Recognition of a YCII-related domain by a minibinder

The target was a YCII-related domain-containing protein, and the sequence used may represent one domain of it.

Target sequence: MRVIVMVKATGDSEAGLMPEPEMFEAMGRFNEELMAAGILKAGDGLKPSAHGARVRFDGKSRSVTPGPFGPAEELVAGFWLWEVRDLEEAIDWVKRCPNPMPGPSDIEIRPLYEMEDFGDALPPDVAAQEAEHRRRLDS

Starting minibinder, 63 residues: MRRRRVTVEEYRRHYRRFLRALREAQERGDEELAQLLKEALWNFGAQPSFSAIEEVWERVERR

Predicted structure:
């Protein structure tokens, strides 16, 4: 199963404060373990939300609100995409992750939808189209 | 920026190169370069492909 693993922001990360070298050293070793296990599929760091925007959809209306946003702990500072057996495996790996923030922080794990979640609810031609699309994205 | 997957050994080598450069920049008080290298480690250190690594390294060397 695939999971998105979200490093939640903090007040410090939203202010642009970066970790010290010892945190990066520990994180590098953790990422090596993920890669060696074949778990790490993708990942990126995000800029503070002041660099971003929201677009609100309301009927035909589209309104733009520039960042920053809050509360910081509801925002994302970075993410991974992992391939794991189940949620318990993902939780076990995250427990081994060094804290990426200088103080208390959260890492949120969310399962992605897989075709198995839909069973026979999809028409056969739709299911075949979605499977083909998935293979193209994975290559 | 090109995307290709790197081996664990390639990842380790590139990551250690950036980390060493960060420590050196901090030792000489180059705070602007130290901040740039932290941003690079935050972003590229999470990627299974260091596809932009040479472009980032060229920018580091110009400082």

The site on the target combined a helical face running from Pro21 to Ala36, strand residues including Val7, Lys41 to Leu46 and Ala77 to Trp80, and neighboring loops. It offered nonpolar side chains such as Met18, Phe24 and Met35 alongside the acidic Glu20, Glu25, Glu32 and Asp44. The binder faced it with the first two of its three helices and adjoining loops.

No experiments lay behind this account: both the structures and the effects on binding were computed predictions. Each mutant was made from the running best, initially the starting design, and every mutation was in the binder.

1. Arg3 to Leu, Val8 to Pro, Leu41 to Lys and Pro48 to Glu made the modelled interaction far weaker. In the starting design, Val8 had rested against target Glu32, Met35 and Ala36, Leu41 against target Phe24, and Pro48 against target Leu40 to Ala42, while Arg3 had no lasting partner. The mutant could not be placed reliably. Proline may have disturbed the first helix, and the new charges may have suited nonpolar contacts poorly.

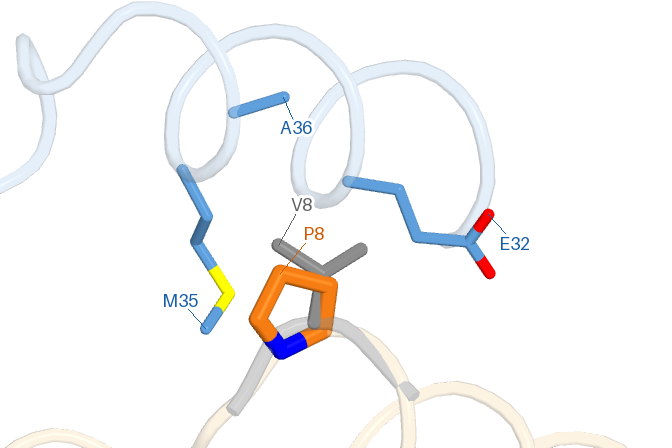
Val8 to Pro is shown near target Glu32, Met35 and Ala36, with the mutant laid onto the earlier pose, the old side chain gray, the new one orange and target residues blue. In every panel, a dashed line is a polar contact in that particular model; the discussion ignores those that don't recur across predictions.

2. Gly45 to Gln and Ala46 to Asn, in the second helix, were predicted to diminish binding. Gln45 reached target Met27, and Asn46 added hydrogen bonds to target Trp80 and the backbone of target Gly43 and Asp44. Binder Gln47, however, lost its hydrogen bond to target Asp44. The new bonds perhaps failed to repay the cost of removing polar groups from water.

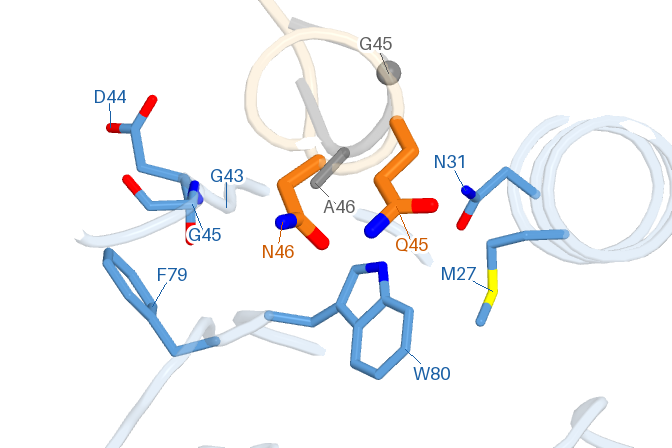
Ala46 to Asn and Gly45 to Gln are shown with target Met27, Asn31, Gly43, Asp44 and Trp80.

3. With Arg12 to His, Leu19 to Arg, Ala46 to Tyr and Gln47 to Tyr, predicted binding diminished sharply. The original residues had supplied, respectively, a salt bridge to target Glu32, contact with target Pro21 and Glu25, contact with target Gly43 and Asp44, and a hydrogen bond to that aspartate. No dependable bound arrangement emerged, and the loss could not be assigned to any one mutation.

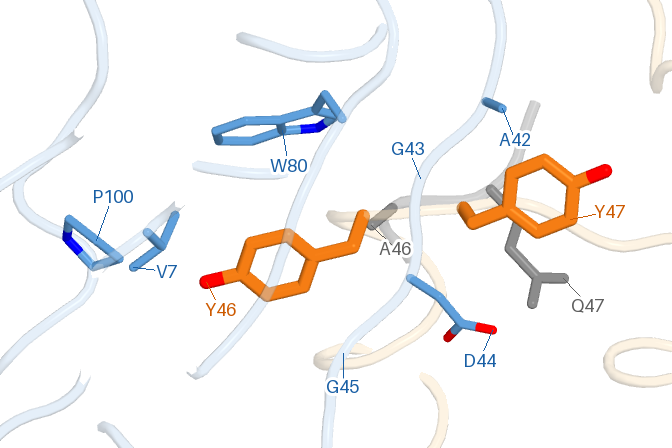
Ala46 to Tyr and Gln47 to Tyr appear beside target Val7, Ala42 to Gly45, and Trp80.

4. Gln26 to Glu and Lys38 to Tyr left the modelled interaction much weaker. Target Glu20 lost both its hydrogen bond from Gln26 and its salt bridge with Lys38, although Tyr38 still lay against target Met18 and Phe24. Removing both polar partners while bringing another carboxylate nearby was plausibly unfavorable.

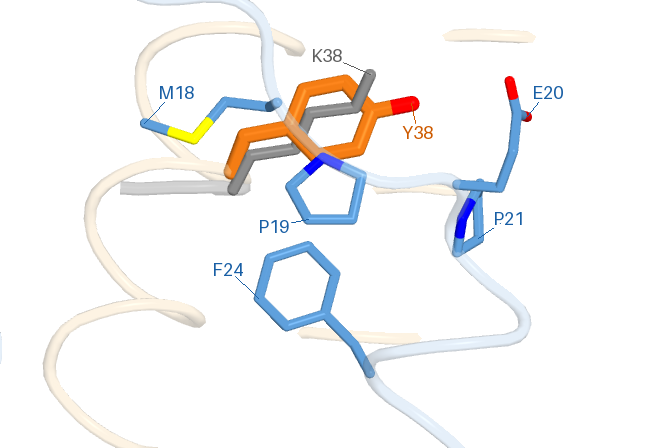
Lys38 to Tyr is drawn with target Met18, Glu20 and Phe24.

5. Gln47 to Asn and Ser49 to Thr, in the loop after the second helix, were predicted to boost binding, and this mutant became the running best. The shorter Asn47 gave up the hydrogen bond to target Asp44 and only grazed the surface, while position 49 had no persistent contact before or after. Farther away, binder Arg23 gained a salt bridge to target Glu22. The local contacts did not explain the improvement.

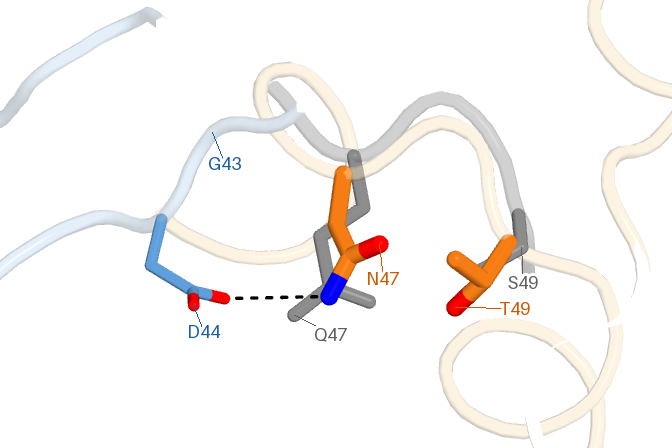
Gln47 to Asn and Ser49 to Thr are shown with target Gly43 and Asp44.

6. Tyr15 to Phe, Leu22 to Val, Arg23 to Gln and Leu41 to Val greatly weakened the modelled interaction. Phe15 still lay against target Phe24 and Gly28 but lacked the hydroxyl that had bonded to the Phe24 backbone. Val22 scarcely reached target Pro21, Gln23 lost the salt bridges to target Glu22 and Glu25, and Val41 kept contact with target Phe24. Several separate losses along the target helix probably added up.

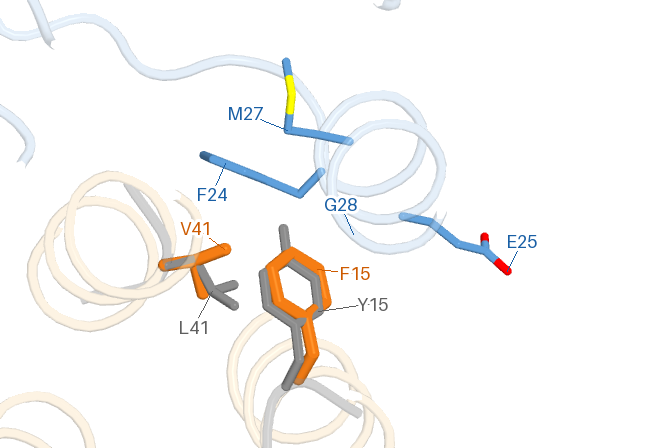
Tyr15 to Phe and Leu41 to Val appear with target Phe24, Glu25, Met27 and Gly28.

7. A mutant combining Arg5 to Met, Tyr11 to Glu, Arg23 to Lys and Asn43 to Thr was predicted to diminish binding greatly. Met5 and Thr43 lost hydrogen bonds to the target backbone, and Lys23 kept the salt bridge to target Glu25 but not to target Glu22. Tyr11 had covered target Asn31, Glu32 and Met35, whereas Glu11 merely brushed the methionine. An acid was probably a poor substitute for a ring beside target Glu32.

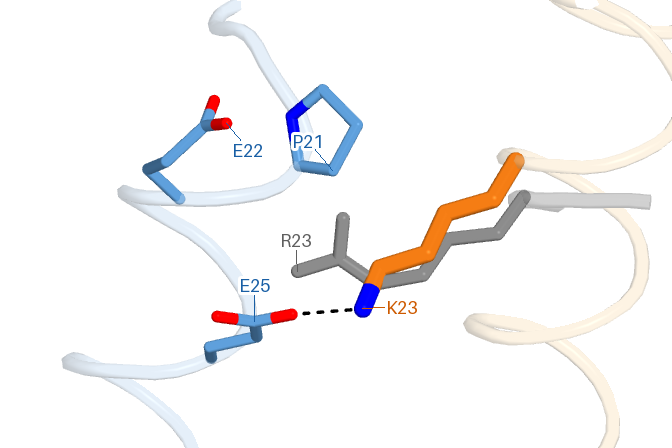
Arg23 to Lys is shown beside target Pro21, Glu22 and Glu25.

8. After Tyr11 to Asn, Leu22 to Gly and Asn43 to Gln, the modelled interaction got far weaker. Asn11 retained only target Met35 as a partner, Gly22 lost contact with target Pro21, and Gln43 did not preserve the hydrogen bond to the backbone of target Gly45. Lost nonpolar surface on the first helix was a likely cause, and glycine may also have loosened that helix.

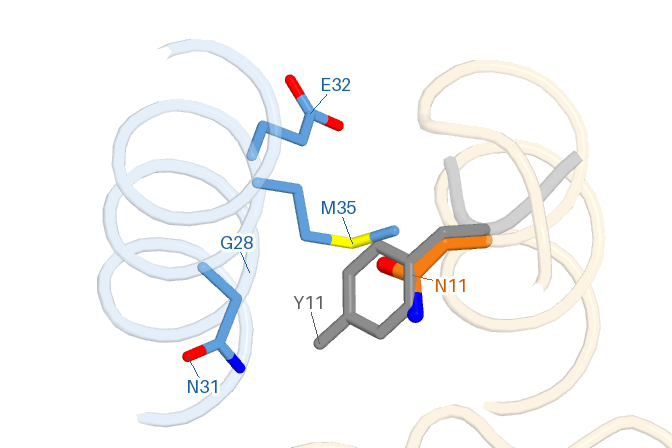
Tyr11 to Asn is drawn with target Gly28, Asn31, Glu32 and Met35.

9. The loop mutations Val6 to Asn and Pro48 to Val diminished predicted binding. Position 6 only skimmed target Met35 in either form, while position 48 shifted from target Lys41 and Ala42 to target Leu40. Proline's rigidity may have helped to shape its loop, but its effect was not isolated.

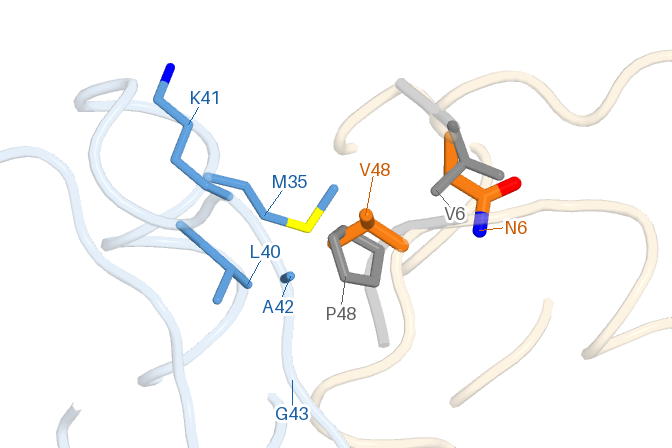
Pro48 to Val and Val6 to Asn appear with target Met35 and Leu40 to Gly43.

10. Lys38 to Asp and Gly45 to Asp produced a far weaker modelled interaction, with no trustworthy placement of the binder. Lys38 had paired with target Glu20, and the backbone of binder Gly45 had bonded to target Asn31. Two new carboxylates were probably repelled by this acidic site, and a side chain at position 45 may have hindered close approach.

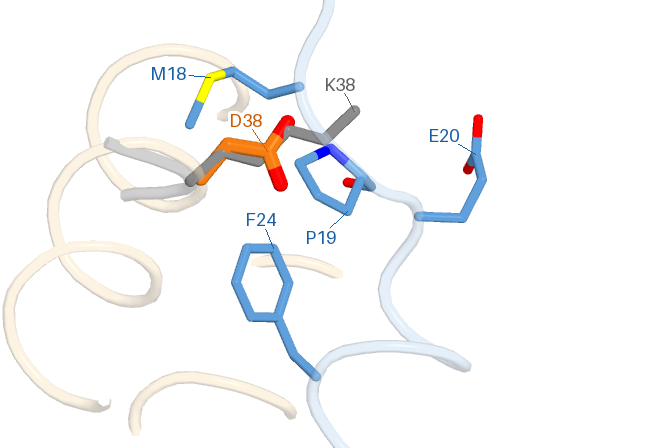
Lys38 to Asp is shown with target Met18, Pro19, Glu20 and Phe24.

11. Arg12 to Lys and Leu22 to Glu were predicted to diminish binding severely. Lys12 still touched target Glu32 but formed no salt bridge. Binder Glu22 hardly met target Pro21, and binder Arg23 and Gln26 also lost their contacts with that proline. As with valine and glycine at position 22, the result suggested that leucine suited this nonpolar spot, although each replacement came with other mutations.

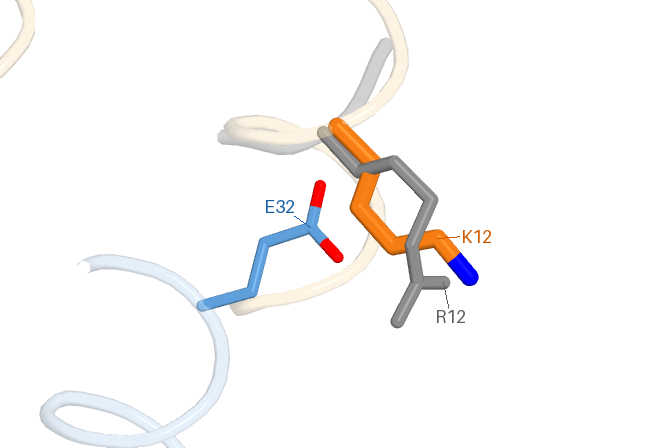
Arg12 to Lys is drawn beside target Glu32.

12. Arg16 to Lys, Ala46 to Phe and Pro48 to Val left the modelled interaction essentially unchanged, and the running best stood. Where Ala46 had touched only target Gly43, the phenyl ring spread across target Val7, Gly43 to Gly45 and Gly78 to Trp80. Val48 moved to target Met35 and Leu40, and position 16 stayed clear of the interface. A gain at position 46 may have been offset by the loss of proline.

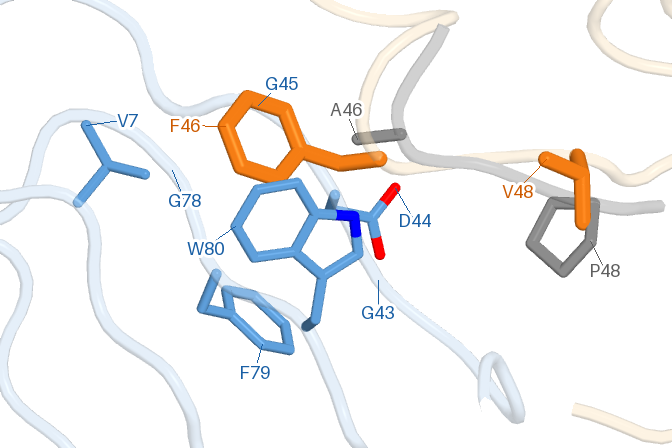
Ala46 to Phe and Pro48 to Val are shown with target Val7, Gly43 to Gly45 and Gly78 to Trp80.

13. Tyr15 to Trp, Leu36 to Ile and Ala46 to Phe made little difference to predicted binding, and this mutant was not kept. Trp15 preserved the hydrogen bond to the backbone of target Phe24 and also reached target Met27. Phe46 again covered the target strands, while position 36 made no stable contact. A broader interface was therefore not enough by itself.

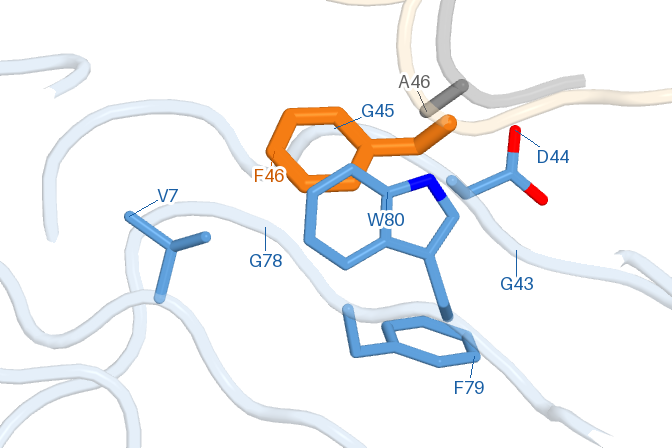
Ala46 to Phe appears among target Val7, Gly43, Asp44, Phe79 and Trp80.

14. With Tyr11 to Phe, Asn43 to Arg and Ala46 to Phe, the modelled interaction got stronger, and all three entered the running best. Phe11 lost the hydrogen bond to target Asn31 but kept the ring's other contacts and added target Gly28. Arg43 exchanged a hydrogen bond to the backbone of target Gly45 for a salt bridge with target Asp44, and Phe46 lay across the strands. Since Phe46 had appeared in two neutral mutants, the gain probably involved Phe11, Arg43 or the combination.

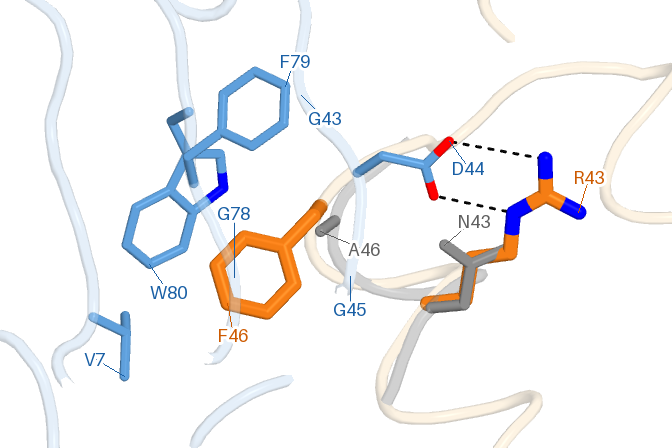
Ala46 to Phe and Asn43 to Arg are drawn with target Val7, Asp44, Phe79 and Trp80.

15. Lys38 to Trp, Trp42 to Leu and Asn47 to Glu diminished predicted binding by a wide margin. Trp42 had nestled among target Val7, Met18, Pro19, Phe24, Ala77, Pro100 and Met101, hydrogen bonding to the Ala77 backbone, whereas Leu42 reached only target Gly45. Trp38 lost target Glu20 and Phe24, and Glu47 placed a negative charge next to target Asp44. Losing the indole at position 42 was probably costly, though all three mutations could have contributed.

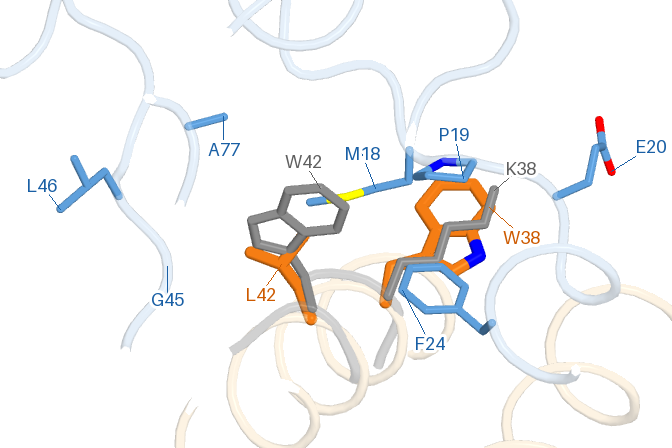
Trp42 to Leu and Lys38 to Trp appear with target Met18, Glu20, Phe24, Gly45 and Ala77.

16. Leu36 to Ile, Lys38 to Gln, Ile53 to Leu and Val56 to Ala were predicted to boost binding and were carried forward. Gln38 stayed against target Met18 and Phe24, trading the salt bridge with target Glu20 for a hydrogen bond to the backbone of target Pro19. Binder Leu22 gained contact with target Phe24, while binder Gln26 lost its bond to target Glu20, so pairing with that acid appeared dispensable. The other three positions had no lasting target contact, and any contribution from them presumably came through the binder's own fold.

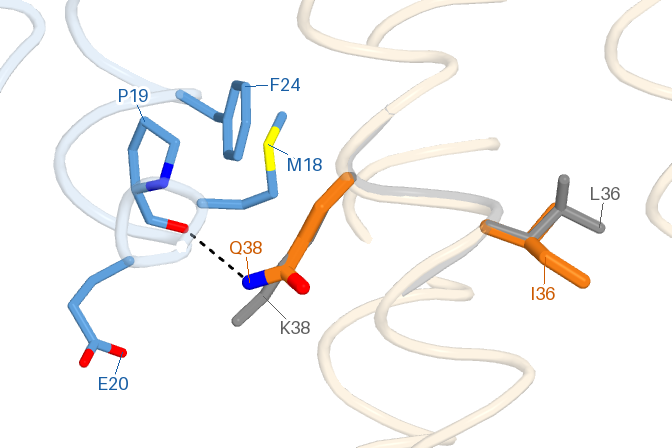
Lys38 to Gln and Leu36 to Ile are shown with target Met18, Pro19, Glu20 and Phe24.

Mutant 16 was the best design overall, with a confidently predicted interface and a far stronger modelled interaction than the start. It carried Tyr11 to Phe, Leu36 to Ile, Lys38 to Gln, Asn43 to Arg, Ala46 to Phe, Gln47 to Asn, Ser49 to Thr, Ile53 to Leu and Val56 to Ala.

Final sequence: MRRRRVTVEEFRRHYRRFLRALREAQERGDEELAQILQEALWRFGFNPTFSALEEAWERVERR

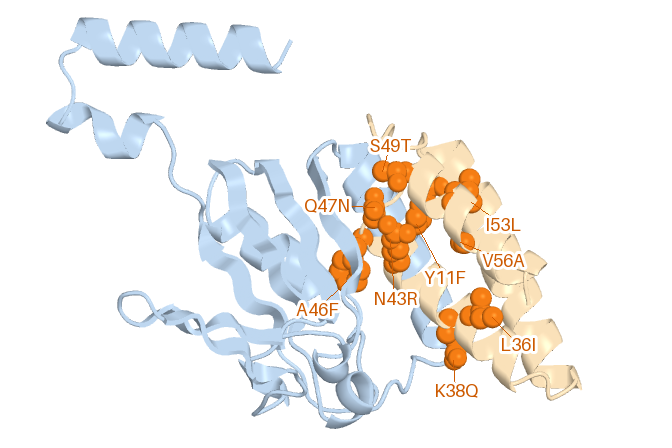
The whole final complex is shown with the target pale blue, the binder pale orange and the side chains that differ from the start as orange spheres.

Because mutations always came in groups, the preferences at single positions remained inferences. On the binder's first helix, the predictions favored a nonpolar face against the target helix: Val8, an aromatic ring at 11, a ring able to donate a hydrogen bond at 15, and leucines at 19 and 22. They also favored arginines at binder positions 12, 23 and 43, opposite target Glu32, Glu25 and Asp44.

On the second helix, the favored arrangement centered on Trp42 in its nonpolar pocket, with Leu41 against target Phe24, glutamine at 38 bonding to the target backbone, and glycine at 45. Phenylalanine at 46 covered the target strands but accompanied a gain only alongside Phe11 and Arg43, and Asn47 and Pro48 suited the following loop. The predictions argued against new acidic residues facing this acidic site, proline within the first helix, and smaller or charged replacements for the binder's nonpolar contact residues.